Client: What surface does this minibinder cover on its target, the opioid growth factor receptor (OGFr) conserved domain-containing protein from Aspergillaceae?

Consultant: A short strand, the loop before it and neighboring helices rich in aromatic side chains. All structures and binding changes here are computed, and none is confirmed by measurement.

Client: The target sequence is: MNKEDVSFEIFPPDFVLEPYHVFRKNALANRNRTESQEVDHDMDILYQFWSHFLVRNFNAQMYNEFRSLALDDDFSTRNASTGLHRLIQFYGASLSRNSVMPDQVVRDLVDLIRDEATTRAEHVAFYLLRSAWRSGSLDPRNREKIDSVLDAHMTAELEK

The starting binder, our first baseline, is: MRRGRGRIFIFRGPFLDEIFGYDEDDDDDDEEIIEIEERIEKIIALLVGVDEDDEEEEKKLAKKLLTLLAEYFIAKRERERRRRRRR

Here is the predicted structure of the unmutated complex.
Amino acid sequence: MNKEDVSFEIFPPDFVLEPYHVFRKNALANRNRTESQEVDHDMDILYQFWSHFLVRNFNAQMYNEFRSLALDDDFSTRNASTGLHRLIQFYGASLSRNSVMPDQVVRDLVDLIRDEATTRAEHVAFYLLRSAWRSGSLDPRNREKIDSVLDAHMTAELEK
Amino acid sequence: MRRGRGRIFIFRGPFLDEIFGYDEDDDDDDEEIIEIEERIEKIIALLVGVDEDDEEEEKKLAKKLLTLLAEYFIAKRERERRRRRRR
């Protein structure tokens, strides 16, 4: 008998499957009614999903929504800025893969790095790019795309 | 629409990491599990793209996903049993 070592249930006890569009609509509706600086658990689940899914399953409309909400939460001091942390995780995962990044993702990453320059305590996106840039782990196609949107000052900073 | 009453949590971080595997896929040692994970990812991508008003296609894809998830958890449980019982 396998009472302690084997689960009798096919699914974990807390496993719930809900359609993406249903979950998304409900999470956004609750977000619009809430002005809490505390973590919004449904939004954090949605941000987690976007940060993983979009790396291999890019969808421009979904990405634009992810980015827009993440930045708005951060500027509005909503949801403890968990959206921005997930967005940065998405960029890090994208940089580490050998697949071509969409042009808009490249531009948005560089734009975020420029925005970090106004707040010196938040250089996380810069160091993610710099690490990939210097280690040689960055896919050459992505290196070329990123180089095409950098200015000379930023290129010098990445190469230090 | 209010009828998600038995289904509150779709995604969990550890589960998402396993299925989308973008940073840790080399630790999956069973070809069967990897193949099931790839199929699960494809069905999830289709479900995300389904028309919000197309309830019949959504139900069809959700049944396929549930079947694949059951196969996934069974395969993971059997792998643990094999590792535990033999050397």
């Amino acid at each position: 008998m396998n009472k302690e070592d084997v689960s009798f249930e096919i699914f974990p006890p807390d496993f719930v499957l809900e359609p993406y569009h249903v979950f998304r609509k409900n999470a956004l509706a609750n977000r619009n009614r809430t002005e809490s600086q505390e973590v919004d658990h449904d939004m954090d689940i949605l941000y987690q999903f976007w940060s993983h899914f979009l790396v291999r399953n890019f969808n421009a409309q979904m990405y634009n929504e992810f980015r827009s909400l993440a930045l708005d939460d951060d500027f509005s001091t909503r949801n403890a800025s968990t959206g921005l942390h997930r967005l940065i995780q998405f960029y890090g995962a994208s940089l580490s893969r050998n697949s071509v990044m969409p042009d808009q993702v490249v531009r948005d990453l560089v734009d975020l790095i420029r925005d970090e320059a106004t707040t010196r305590a938040e250089h996380v996106a810069f160091y993610l790019l710099r690490s990939a840039w210097r280690s040689g782990s960055l896919d050459p196609r992505n290196r070329e795309k990123i180089d095409s949107v950098l200015d000379a000052h930023m290129t010098a900073e990445l190469e230090k | 629409m209010r009828r998600g009453r038995g289904r509150i949590f779709i995604f969990r971080g550890p589960f998402l990491d396993e299925i989308f595997g973008y940073d840790e896929d080399d630790d999956d040692d069973d070809e069967e599990i990897i193949e099931i994970e790839e199929r699960i990812e494809k069905i999830i991508a289709l479900l995300v793209g389904v028309d919000e008003d197309d309830e019949e296609e959504e139900k069809k894809l959700a049944k396929k996903l549930l079947t694949l998830l059951a196969e996934y958890f069974i395969a993971k449980r059997e792998r643990e049993r094999r590792r535990r019982r033999r050397r």

For binding, is F9W+A45I a predicted upgrade or downgrade?

Consultant: Neither; a sideways move. In the baseline, binder strand residue F9 pairs its backbone with target V16, and A45, in the second helix, meets target F53. Both side chains grow, but the design has no reliable pose to show where they go.

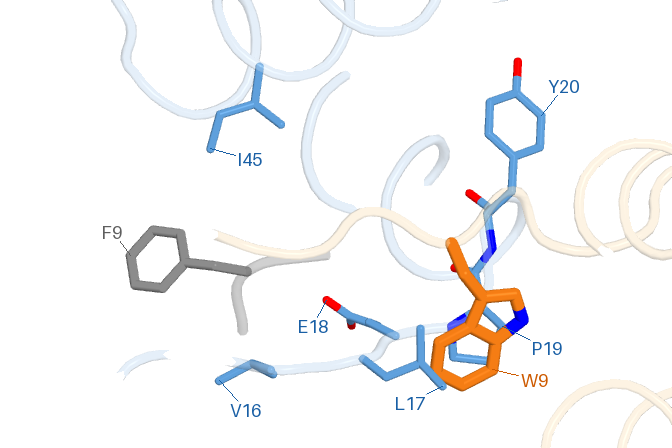
F9W overlaid on the earlier pose near target V16 to Y20, with the old side chain gray, the new one orange and target residues blue. Dashes in these pictures mark polar contacts in a single prediction; the text follows the consensus of the predictions, so the two can differ.

Client: Describe the predicted binding consequence of R7P+E52Q+R77Y.

Consultant: None. Binder loop residues R7 and E52 start against target V16 and H21, respectively, while R77, in the third helix, grazes target S7 and E9. Three charges disappear, but the new placement is too uncertain to interpret.

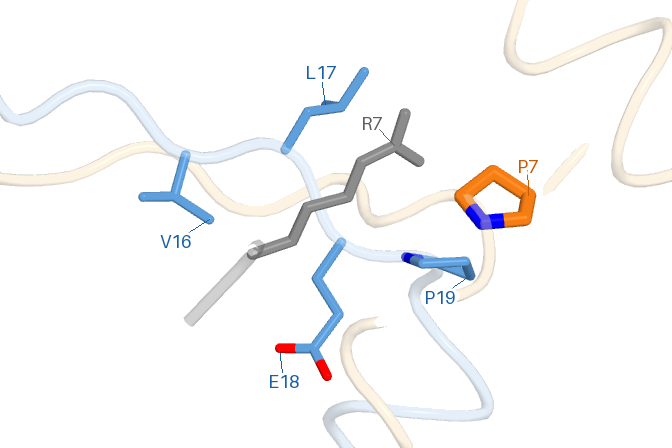
R7P overlaid on the earlier pose, beside target V16, L17, E18 and P19.

Client: Is the binder expected to bind better with I44L+L69R+R81I?

Consultant: No, worse. Binder I44 rests on target F49, L69 sits against target F11, F15 and L17, and R81 has no lasting partner. A charge in that greasy patch is a plausible culprit, though three substitutions and an uncertain pose leave this unproven.

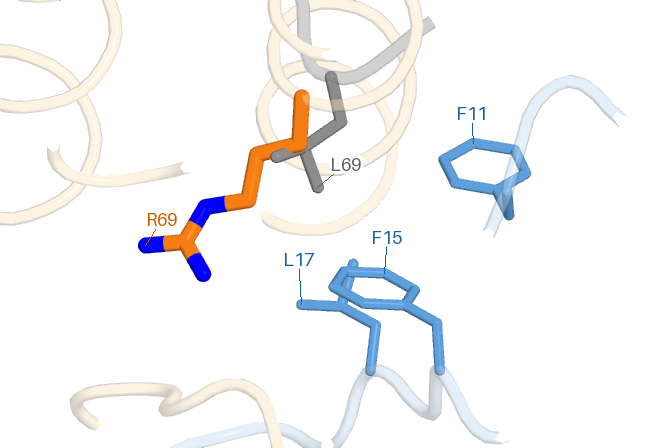
L69R overlaid on the earlier pose, with target F11, F15 and L17.

Client: Is I8Q+R84S a modelled upgrade or downgrade?

Consultant: Neither. Binder loop residue 8 goes from brushing target V16 and E18 to a backbone hydrogen bond with E18, and binder F9 gains target L17. Position 84 stays off the interface. The added contacts bring no evident benefit, so the starting design remains the baseline.

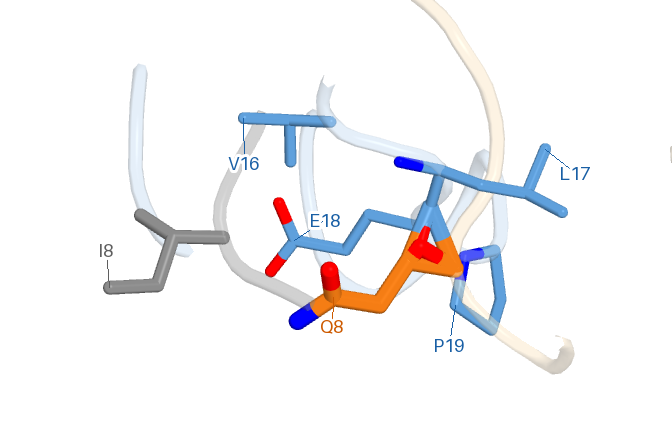
I8Q near target V16 to P19, with the old binder overlaid on the new pose.

Client: What is the predicted effect of F20L on binding?

Consultant: Improvement. In the binder's first helix, F20 lies against target H52 and F53. Leucine instead meets F49 and H52, and its backbone hydrogen-bonds to target R56. Binder I8 also pairs its backbone with target Y20 and touches Y20 and F49. The smaller side chain may let the binder settle differently against these aromatics. This becomes the baseline.

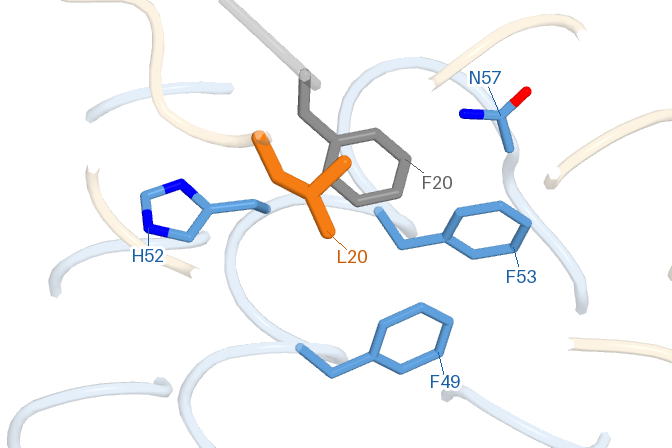
F20L with target F49, H52, F53 and N57.

Client: Do the predictions show better binding with F9W+L16Q?

Consultant: Yes, better, and both are carried forward. Binder F9 now lies along target L17, E18 and P19, and tryptophan keeps L17 and E18. In the first helix, Q16 retains leucine's contacts with target Q48 and F49. Glutamine could suit that partly polar site, but the contacts don't explain the gain, and neither substitution can claim it alone.

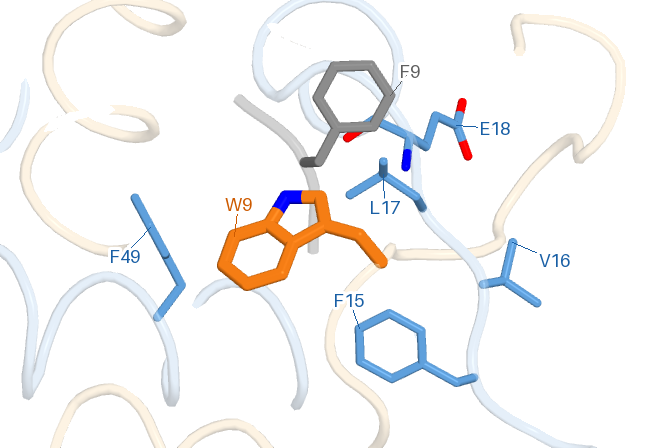
F9W near target V16, L17 and E18, with the old binder overlaid on the new pose.

Client: Is D17E+I44M+F73Y an expected upgrade or downgrade?

Consultant: A large upgrade, and the new baseline. Binder E17 keeps aspartate's hydrogen bond to target H52 and salt bridge to target R86, and also leans against H52, perhaps thanks to its extra length. M44 sits more loosely on target F49 and F53 than isoleucine does. Y73 holds target F11 and F15 but eases off I10 and P12.

Elsewhere, binder R12 hydrogen-bonds to the backbone of target D14, and binder P14 and L66 gain target P12 and F11, respectively. Binder F15 leaves the target loop and Q16 leaves target F49. The credit belongs to the combination.

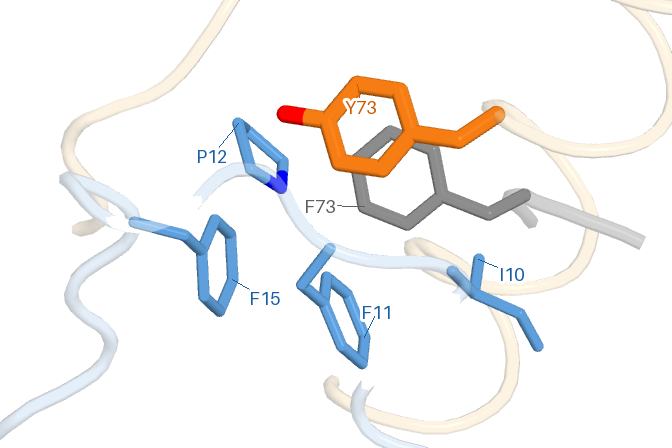
F73Y with target I10, F11, P12 and F15.

Client: Give a verdict on the computed binding consequence of R5L+I8L.

Consultant: Improvement. In the binder's opening loop, R5 only skims target H21, whereas L5 nestles among Y20, H21, N59 and M62. L8 preserves the backbone bond to target Y20 and contact with Y20 and F53, trading M62 for F49. Together the leucines probably cover this largely hydrophobic patch better. Both join the baseline.

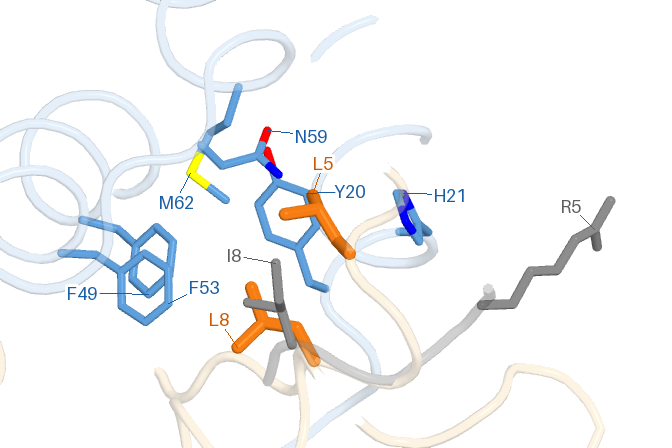
I8L and R5L among target Y20, H21, F49, F53, N59 and M62.

Client: Is binding predicted to be better with Y22V+V48M?

Consultant: No, about the same. Binder loop residue Y22 lies against target R56 and bonds to it through the backbone, while valine hardly reaches it. M48 meets target F53 more fully than valine does, and binder E41 gains a salt bridge to R56, but binder L20 loses target H52. Gains and losses may cancel.

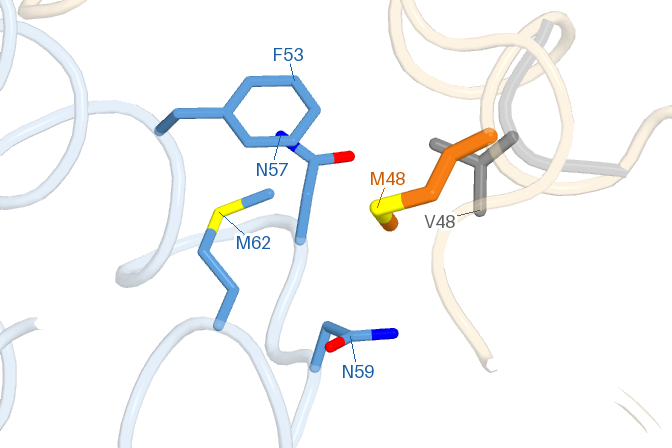
V48M with target F53, N57, N59 and M62.

Client: Upgrade or downgrade, by prediction, for A70F+Y73W?

Consultant: A large downgrade. In the baseline's third helix, A70 touches target F11, and Y73 covers target F11, P12 and F15. F70 takes over that whole patch, leaving W73 only F15, while binder L5 and I10 lose target Y20. Two enlarged side chains a turn apart may crowd the site and disturb the fit farther away.

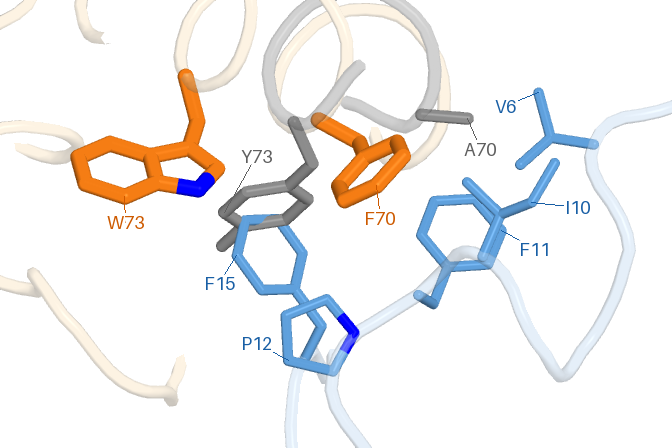
A70F and Y73W with target V6, I10, F11, P12 and F15.

Client: What verdict describes the modelled effect of G4H+E17Q on binding?

Consultant: Decline. Binder position 4 only brushes target N59 either way. Q17 still touches target H52, but lacks glutamate's hydrogen bond to it, contact with Q48 and salt bridge to R86. Binder Y22 also lets go of target R56. Losing the negative charge is the likelier cause, though it isn't isolated.

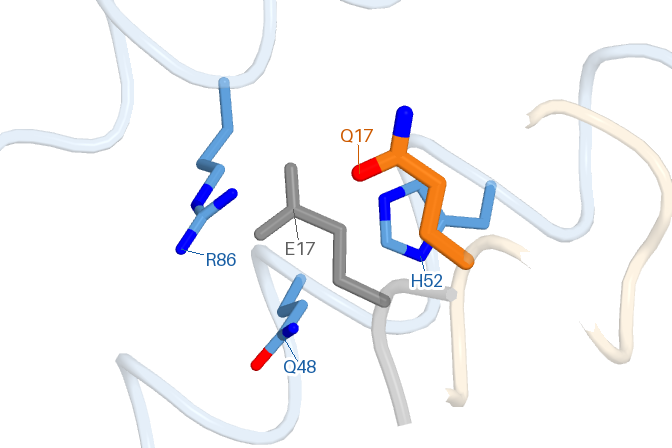
E17Q with target Q48, H52 and R86.

Client: Should the binder bind better with R12P+E17F, according to the predictions?

Consultant: No, far worse. Binder strand residue R12 pairs its backbone with target V16, touches V16 and I45, and forms a salt bridge with target D42. Proline, lacking both the charge and a backbone NH, retains only a touch on V16. F17 keeps target Q48 but loses H52 and R86, and the pose shifts. Either set of losses could be responsible.

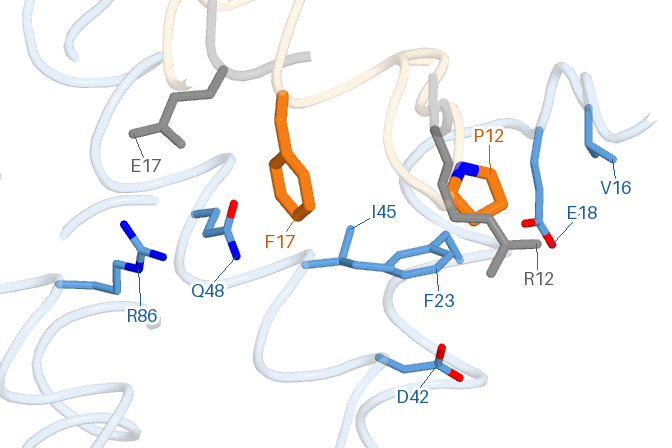
R12P and E17F with target V16, E18, D42, I45, Q48 and R86.

Client: Is G13S+K59E+T67I a computed upgrade or downgrade?

Consultant: Neither; a sideways move. Binder loop position 13 swaps a glancing contact with target D14 for one with F15. Third-helix positions 59 and 67, previously without steady partners, just reach target M1 and V6, respectively. These sites seem too peripheral to matter much.

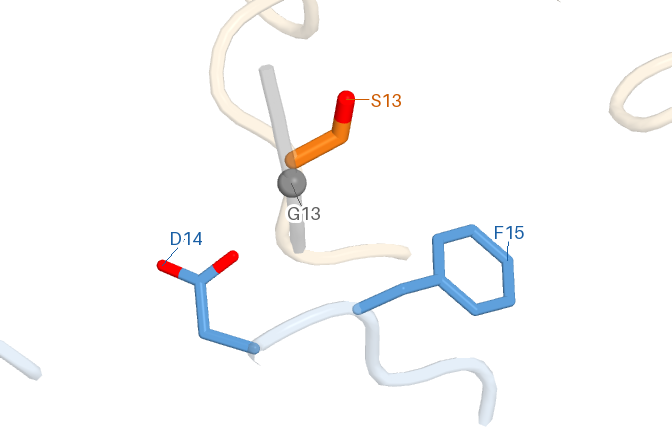
G13S beside target D14 and F15.

Client: Sum up the expected binding consequence of A62M+Y73R.

Consultant: Decline, and a steep one. Binder A62 grazes target L17, and Y73 covers target F11, P12 and F15. Swapping that ring for a flexible, charged chain may spoil the nonpolar fit, but methionine could contribute, and no dependable pose emerges.

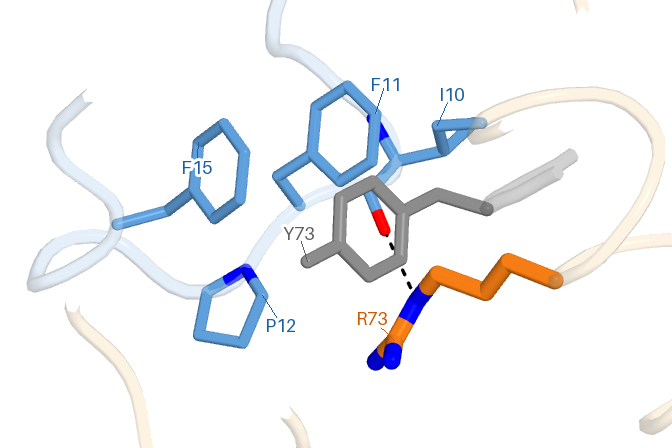
Y73R with target I10, F11, P12 and F15.

Client: Is better binding predicted with Y22E+A70P+Y73R?

Consultant: No, far worse. The design replaces binder Y22 at target R56, and binder A70 and Y73 at target F11. Proline may distort the third helix, although the pose is too uncertain to tell. Both designs carrying Y73R fare badly, which casts suspicion on it without isolating it.

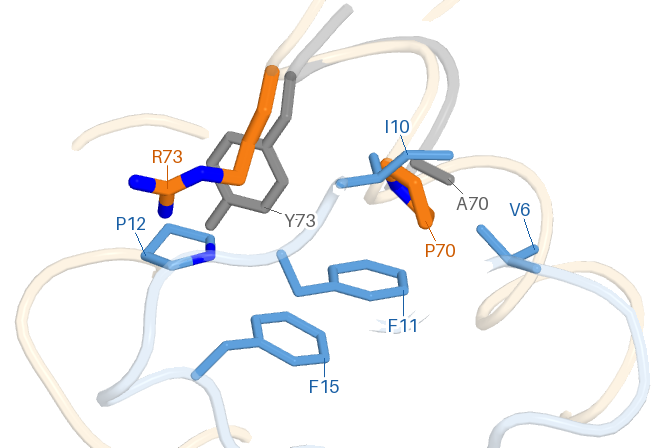
Y73R and A70P overlaid on the earlier pose, near target I10, F11, P12 and F15.

Client: Would R3Q+K63Y be an upgrade or a downgrade in predicted binding?

Consultant: Neither. Binder position 3 only skims target Q61 before and after, and position 63, in the third helix, has no stable partner either way. Neither charge appears important to the interface.

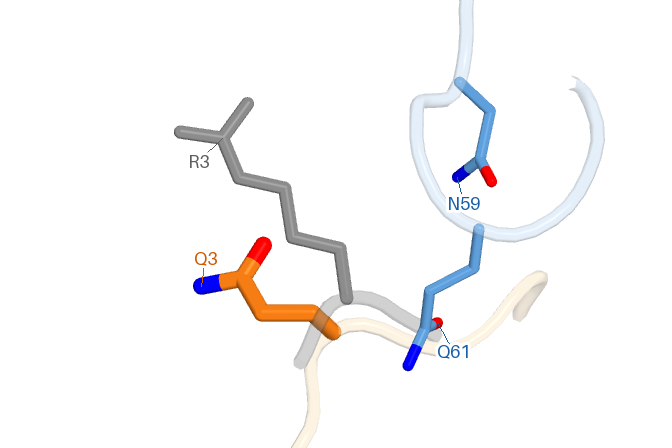
R3Q near target N59 and Q61.

Client: And the predicted binding consequence of F11A?

Consultant: Decline, by a wide margin. The binder's F11 reaches from its strand to target F15 and L17. With alanine there is no trustworthy pose. As the only substitution, it shows that the prediction depends on this side chain, probably because the ring fills hydrophobic space that a methyl group cannot.

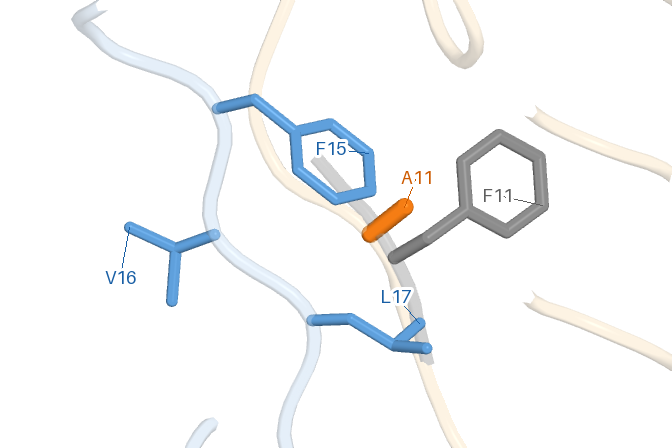
Binder F11A with target F15, V16 and L17.

Client: Which design comes out best overall?

Consultant: The one carrying R5L+I8L+F9W+L16Q+D17E+F20L+I44M+F73Y. It is predicted to bind far better than the start, with a confidently modelled interface.

Its sequence is: MRRGLGRLWIFRGPFQEEILGYDEDDDDDDEEIIEIEERIEKIMALLVGVDEDDEEEEKKLAKKLLTLLAEYYIAKRERERRRRRRR

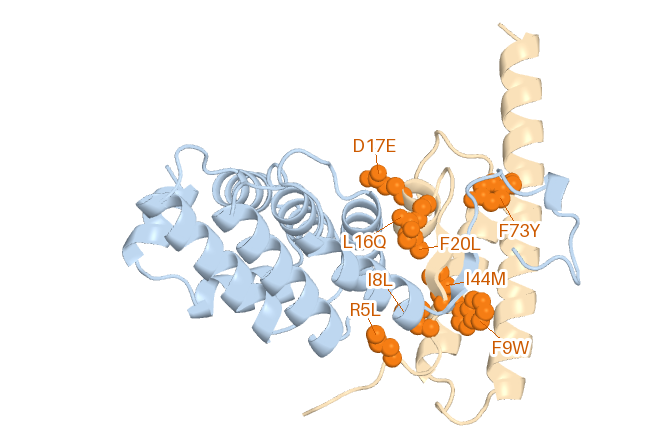
The whole final complex, with the target pale blue, the binder pale orange and side chains that differ from the start as orange spheres.

Client: So what does this target want from a binder?

Consultant: The predictions favor backbone pairing along the target's strand, with binder L8, I10 and R12 bonded to target Y20, E18 and V16, respectively, and hydrophobic cover on both sides. On one side, leucines at binder 5, 8 and 20 meet the patch around target Y20, F49 and F53. On the other, binder F11, L66, L69 and Y73 cover target F11, P12, F15 and L17, with a small alanine at binder 70.

Around that, they favor complementary charges: glutamate at binder 17 for target H52 and R86, and arginine at binder 12 for target D42.

The clearest thing to avoid is shrinking binder F11 to alanine. Evidence from combined substitutions also argues against arginine at 69 or 73, extra bulk at 70 and 73 together, proline at 12 or 70, and removing the charge at 17.